# Interface mutations in a minibinder against a RepL domain-containing protein

The target is the plasmid replication protein RepL domain-containing protein from an unclassified Chryseobacterium.

Target sequence: MENKKIYQTETKTIIDHQTGEIIQTEHNQKGFVEKEPDYVKLYLQDIARLNNLPPSASSLMTLIIRSMGYNNLFFAFKPLKEMFCEELKMPMNTLNKQIDNLRKANILLPIPNKRGCYLVDPNLFARGSWNDIKQLRLIIDYNIDGSRNLSSNAPQQLKQLSFGF

Starting binder sequence: DDPDVSIAAQGMAWLARNIPFTDKHLKELAEEVFEENPDNAEELLALMERNFSGPQGERVVRYFRELVRERR

Every structure and every effect on binding described here comes from computation, not experiment.

## Binder helices 1 and 2

The first mutant changes the binder's G to V at position 11, H to Y at position 25 and E to W at position 32. Set against the starting sequence, which is the initial working design, its predicted binding is far inferior. Originally, G11 in helix 1 grazes target F75 and F77. In helix 2, H25 rests on target P79, and E32 lies against target F77 and K78 while hydrogen-bonding to the K78 backbone. Larger side chains may crowd this surface, but the mutant cannot be placed reliably enough to tell.

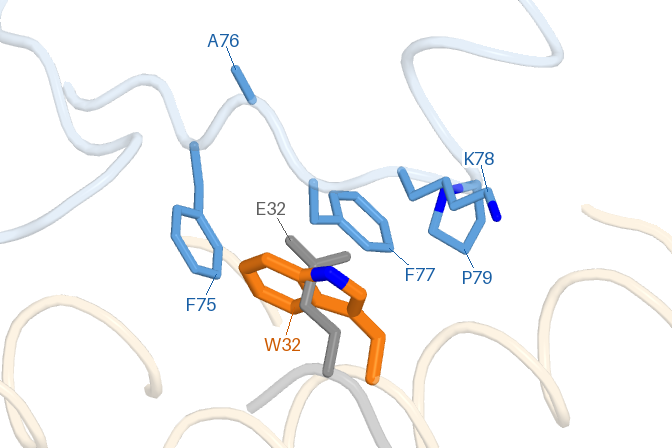
E to W at binder position 32 is shown near target F77, K78 and P79, with the old side chain gray, the new one orange and target residues blue. Throughout, dashed lines are the polar contacts of just the one model drawn; some don't hold up in repeat predictions, and the text doesn't count them.

With D to N at position 1, A to G at position 9 and L to P at position 15, the binder's hold is expected to loosen. No dependable bound structure emerges. In the working design, the D1 backbone hydrogen-bonds to target K159, while A9 and L15 meet target F165 and F77, respectively. Glycine and proline both disfavor helices and may unsettle helix 1.

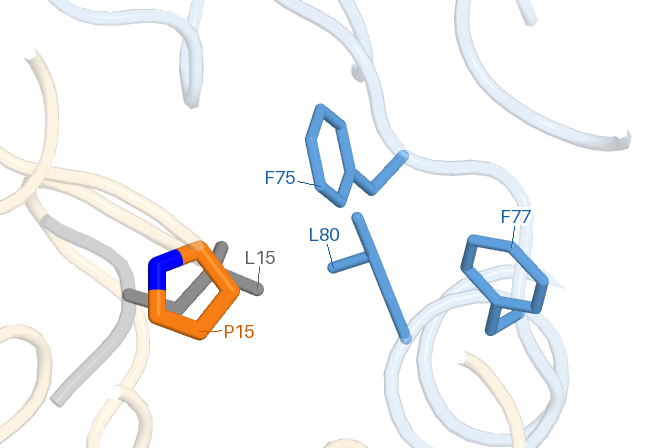
L to P at binder position 15 is shown with target F75, F77 and L80.

For A to Q at position 9, R to F at position 17 and E to D at position 32, estimated affinity is far below that of the working design. The mutant's placement is uncertain. Binder A9 and, marginally, R17 originally touch target F165, where larger or stiffer groups may fit poorly. Aspartate may also be too short to keep the bond to the target K78 backbone.

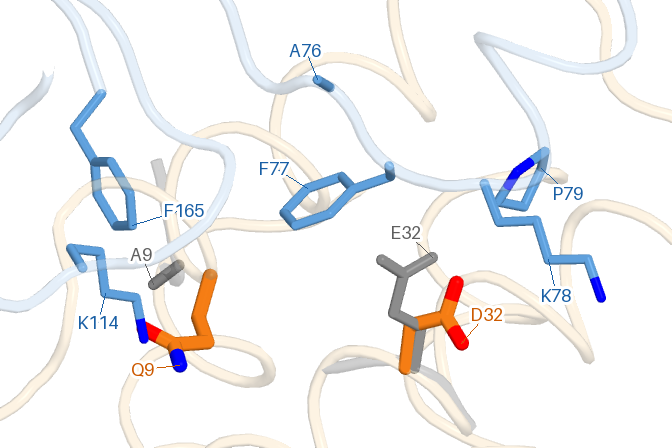
E to D at binder position 32 and A to Q at position 9 are overlaid on the working design's pose, near target F77, K78 and F165.

The next mutant combines L to V at position 15, R to K at position 17 and E to W at position 32. Compared with the working design, its modelled binding is much poorer, and its orientation is unresolved. Valine may fall short of target F77, which binder L15 reaches, and tryptophan lacks the carboxylate with which E32 can accept a backbone hydrogen bond.

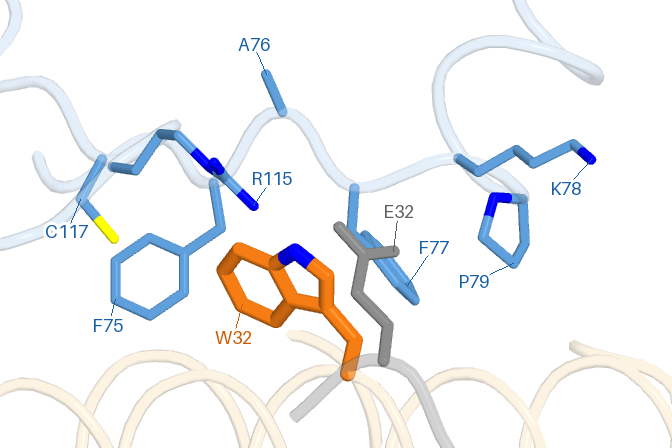
E to W at binder position 32 is shown with target F77, K78 and R115.

Given I to M at position 7, E to K at position 28 and E to P at position 32, the hold is predicted to loosen sharply. Binder I7 originally sits among the nonpolar target residues F75, P155 and L158, while E28 lies near the like-charged target E82. Lysine could relieve that repulsion, but proline probably distorts helix 2. Without a trustworthy complex, both ideas remain conjecture.

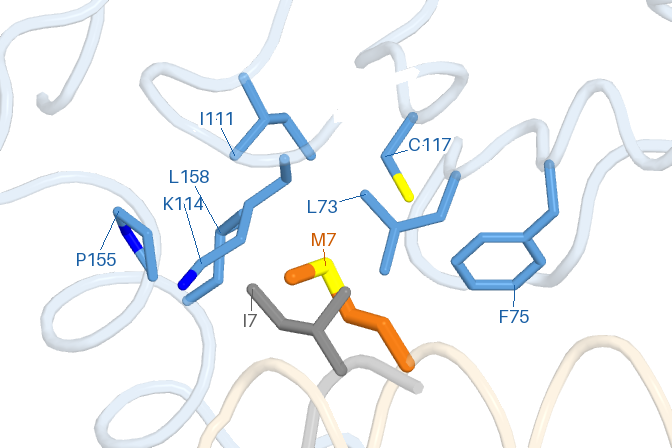
I to M at binder position 7 is shown with target F75, P155 and L158.

The affinity of a mutant with Q to H at position 10 and E to R at position 28 is estimated to be much lower than the working design's. Binder Q10, in helix 1, originally hydrogen-bonds to target N71 and leans on target F165. A rigid histidine ring may not reproduce this arrangement, although the new contacts cannot be assigned.

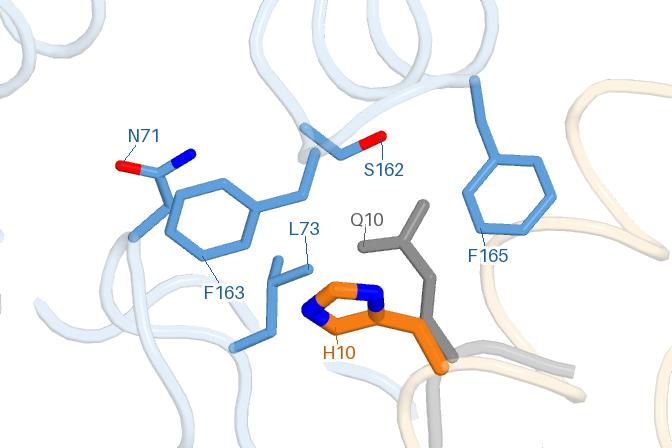
Q to H at binder position 10 is shown with target N71, S162 and F165.

When E to Q at position 28 and L to V at position 29 are set against the working design, computed binding is inferior. Binder Q28 stays on target P79 and removes the charge conflict with target E82. However, position 29 shifts from target F77 to P79, and binder E32 loses its packing against target K78. These losses plausibly outweigh the electrostatic relief.

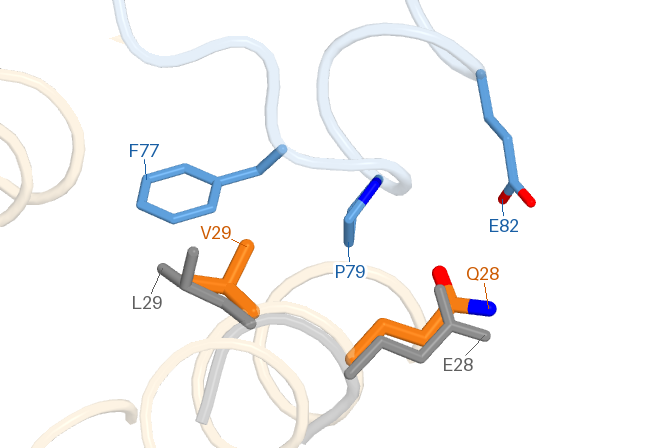
E to Q at binder position 28 and L to V at position 29 are shown with target F77, P79 and E82.

With D to E at position 1, I to Y at position 7 and L to W at position 29 present, the hold is expected to weaken greatly. The binding geometry is unreliable. Large rings may overfill the sites that binder I7 occupies by target F75 and binder L29 by target F77. The starting sequence remains the working design.

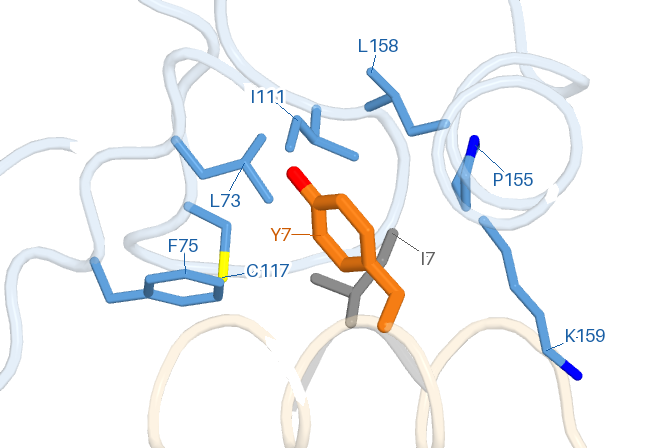
I to Y at binder position 7 is shown with target F75, P155 and L158.

## The loop after helix 1 and its flanking helices

For R to E at position 17 and I to R at position 19, estimated affinity is far above that of the working design. Binder position 17 gives up its faint contact with target F165. In the loop, position 19 moves from target M83 to L80, despite bringing a positive charge near target R66. Elsewhere, binder S6 gains a hydrogen bond to the target F165 backbone and I7 gains packing with target C117 and F163, while Q10 loses its bond to target N71. This suggests that helix 1 settles differently, though neither mutation can be credited alone. Both are carried forward.

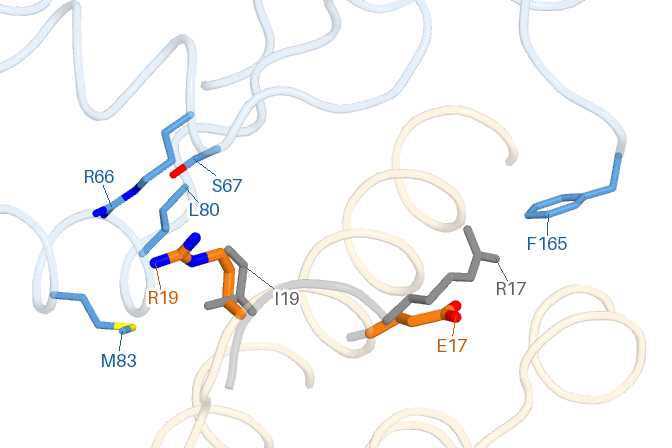
I to R at binder position 19 and R to E at position 17 are shown with target R66, L80, M83 and F165.

The next mutant carries R to M at position 19, E to R at position 35 and E to D at position 36. Against the updated working design, its predicted binding is superior. Binder M19 nestles against target S67 and L80, with no charge to repel target R66. In helix 2, D36 forms a salt bridge with target R115, which E36 only brushes in the working design, and R35 makes no lasting contact. Better charge matching may explain the gain, even though binder I7 leaves target F163. All three mutations are kept.

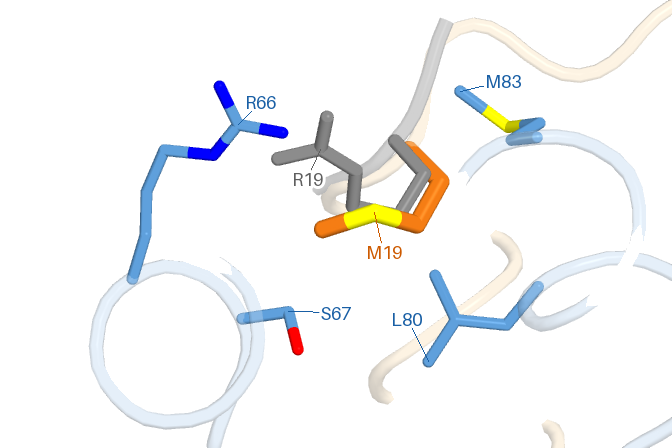
R to M at binder position 19 is shown with target R66, S67 and L80.

## The target's C-terminal tail and the surface around F77

Provided S to V at position 6, A to L at position 13 and F to A at position 52 are present, the hold is predicted to tighten. In helix 1, V6 keeps the contact with target K159, and L13 packs against target F165, which alanine scarcely reaches. Binder loop position 52 releases that same ring, so leucine may be taking over its role. Binder Q10 also gains target Y70, and L15 gains target F75 and L80. The three mutations enter the working design together.

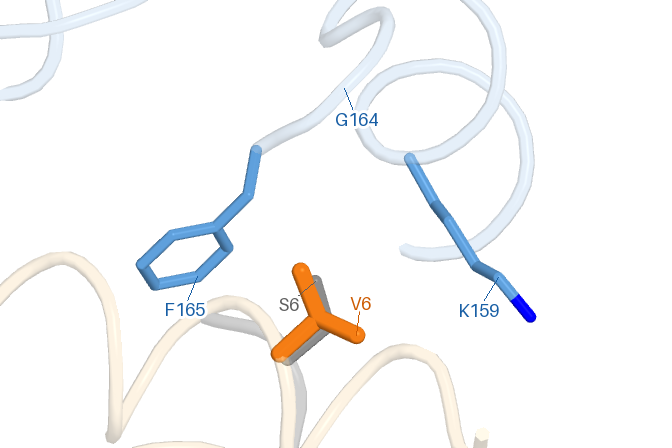
S to V at binder position 6 is shown with target K159, G164 and F165.

With L to F at position 13, V to P at position 33 and N to S at position 37, affinity is estimated to fall below the working design's. Position 13 loses target F165, position 33 loses target F77, and loop position 37 loses its hydrogen bond to target K114. New contacts early in helix 1, such as binder D4 with target P155, apparently fail to compensate.

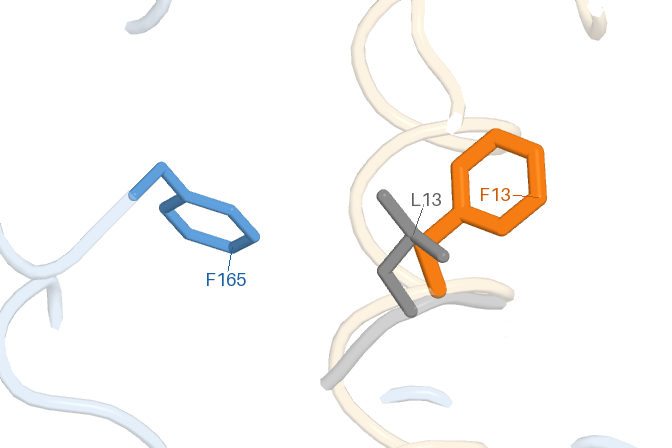
L to F at binder position 13 is shown with target F165.

Another mutant has I to N at position 7, E to I at position 28 and D to N at position 36. Beside the working design, its computed binding is far inferior. Binder I7 fits against target K114, C117 and P155, whereas polar N7 only skims this patch. Neutral N36 cannot keep the salt bridge to target R115. These losses probably exceed what binder I28 gains against target K78 and P79.

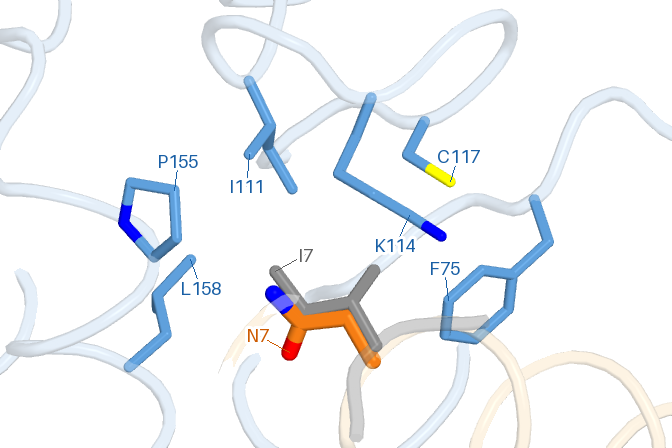
I to N at binder position 7 is shown with target K114, C117 and P155.

Given E to R at position 32 and N to D at position 51, the hold is expected to loosen greatly. Binder R32 still touches target F77 but loses both the packing and the backbone bond with target K78, consistent with arginine being a hydrogen-bond donor rather than an acceptor. In helix 3, position 51 parts from target F165, perhaps because a negative charge suits that nonpolar ring poorly.

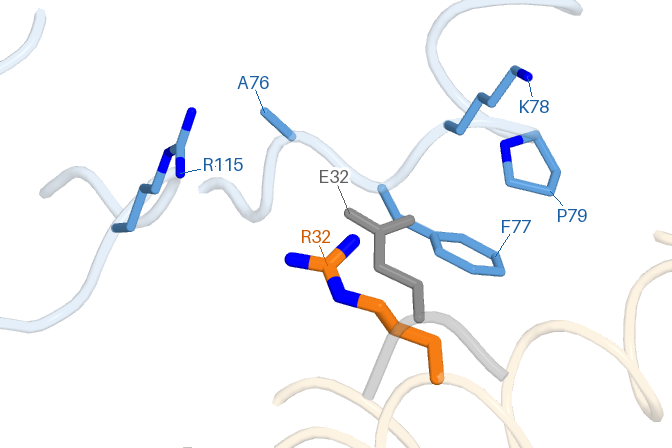
E to R at binder position 32 is shown with target F77, K78 and R115.

For Q to E at position 10, H to Q at position 25 and L to K at position 26, estimated affinity is lower than the working design's. Binder E10 keeps the hydrogen bond to target S162 and meets target F163, but loses target Y70 and F165. Binder Q25 hardly reaches target P79, on which histidine rests. Position 26 has no stable target contact either way, so contacts cannot explain any part it plays.

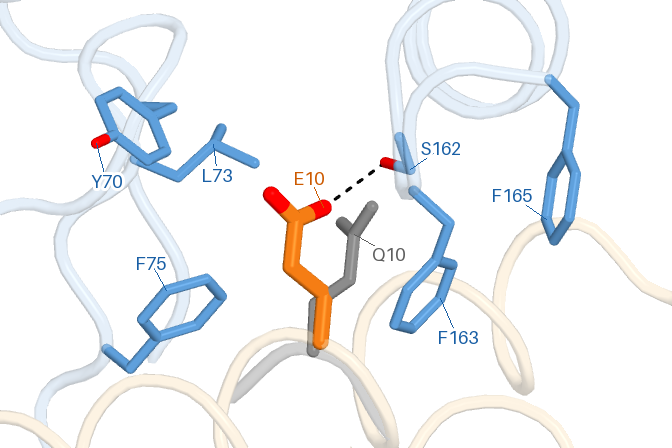
Q to E at binder position 10 is shown with target Y70, S162, F163 and F165.

When Q to T at position 10, E to M at position 32 and V to I at position 33 are compared with the working design, modelled binding is poorer. Binder T10 exchanges target Y70, F165 and the S162 hydrogen bond for target F75 and F163. Binder M32 and I33 both stay on target F77, but M32 loses target K78. Nonpolar contact seems not to replace the missing hydrogen bonds.

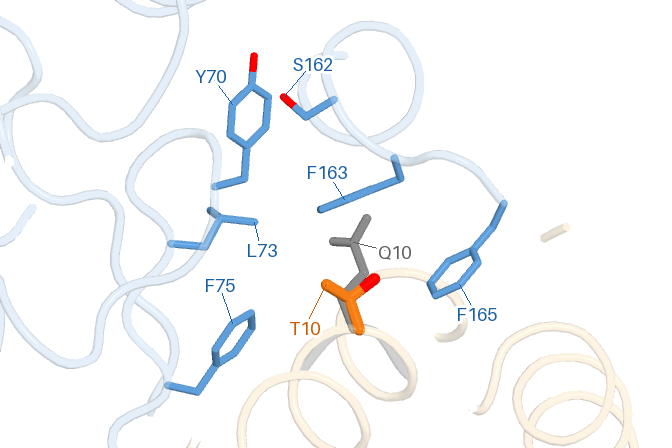
Q to T at binder position 10 is shown with target Y70, F75, S162 and F163.

## The whole interface

The best design carries V6, L13, E17, M19, R35, D36 and A52. It is predicted to bind far better than the starting sequence, and its interface is modelled with confidence.

Final binder sequence: DDPDVVIAAQGMLWLAENMPFTDKHLKELAEEVFRDNPDNAEELLALMERNASGPQGERVVRYFRELVRERR

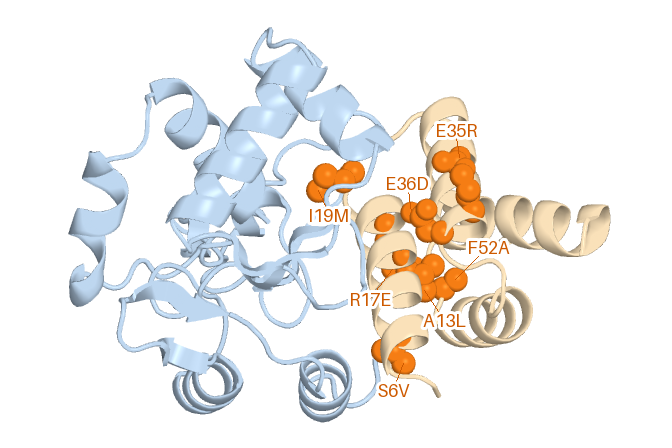
The final complex is shown with the target pale blue, the binder pale orange and side chains that differ from the start as orange spheres.

The predictions favor a binder face built largely from medium-sized nonpolar side chains: I7 against target C117 and P155, L13 against target F165, and L15, L29 and V33 around target F77. Binder W14 covers target M68 to Y70, uncharged M19 and F21 meet target L80, and H25 rests on target P79. The favored polar anchors are E32 to the target K78 backbone, D36 to target R115, Q10 to target S162 and N37 to target K114.

Predicted binding falls in mutants with proline in either interface helix, tyrosine or asparagine at binder position 7, a smaller or much larger residue at 29, or any tested replacement of Q10 or E32. Because the mutations always come in groups, these preferences are inferences from combinations rather than isolated effects.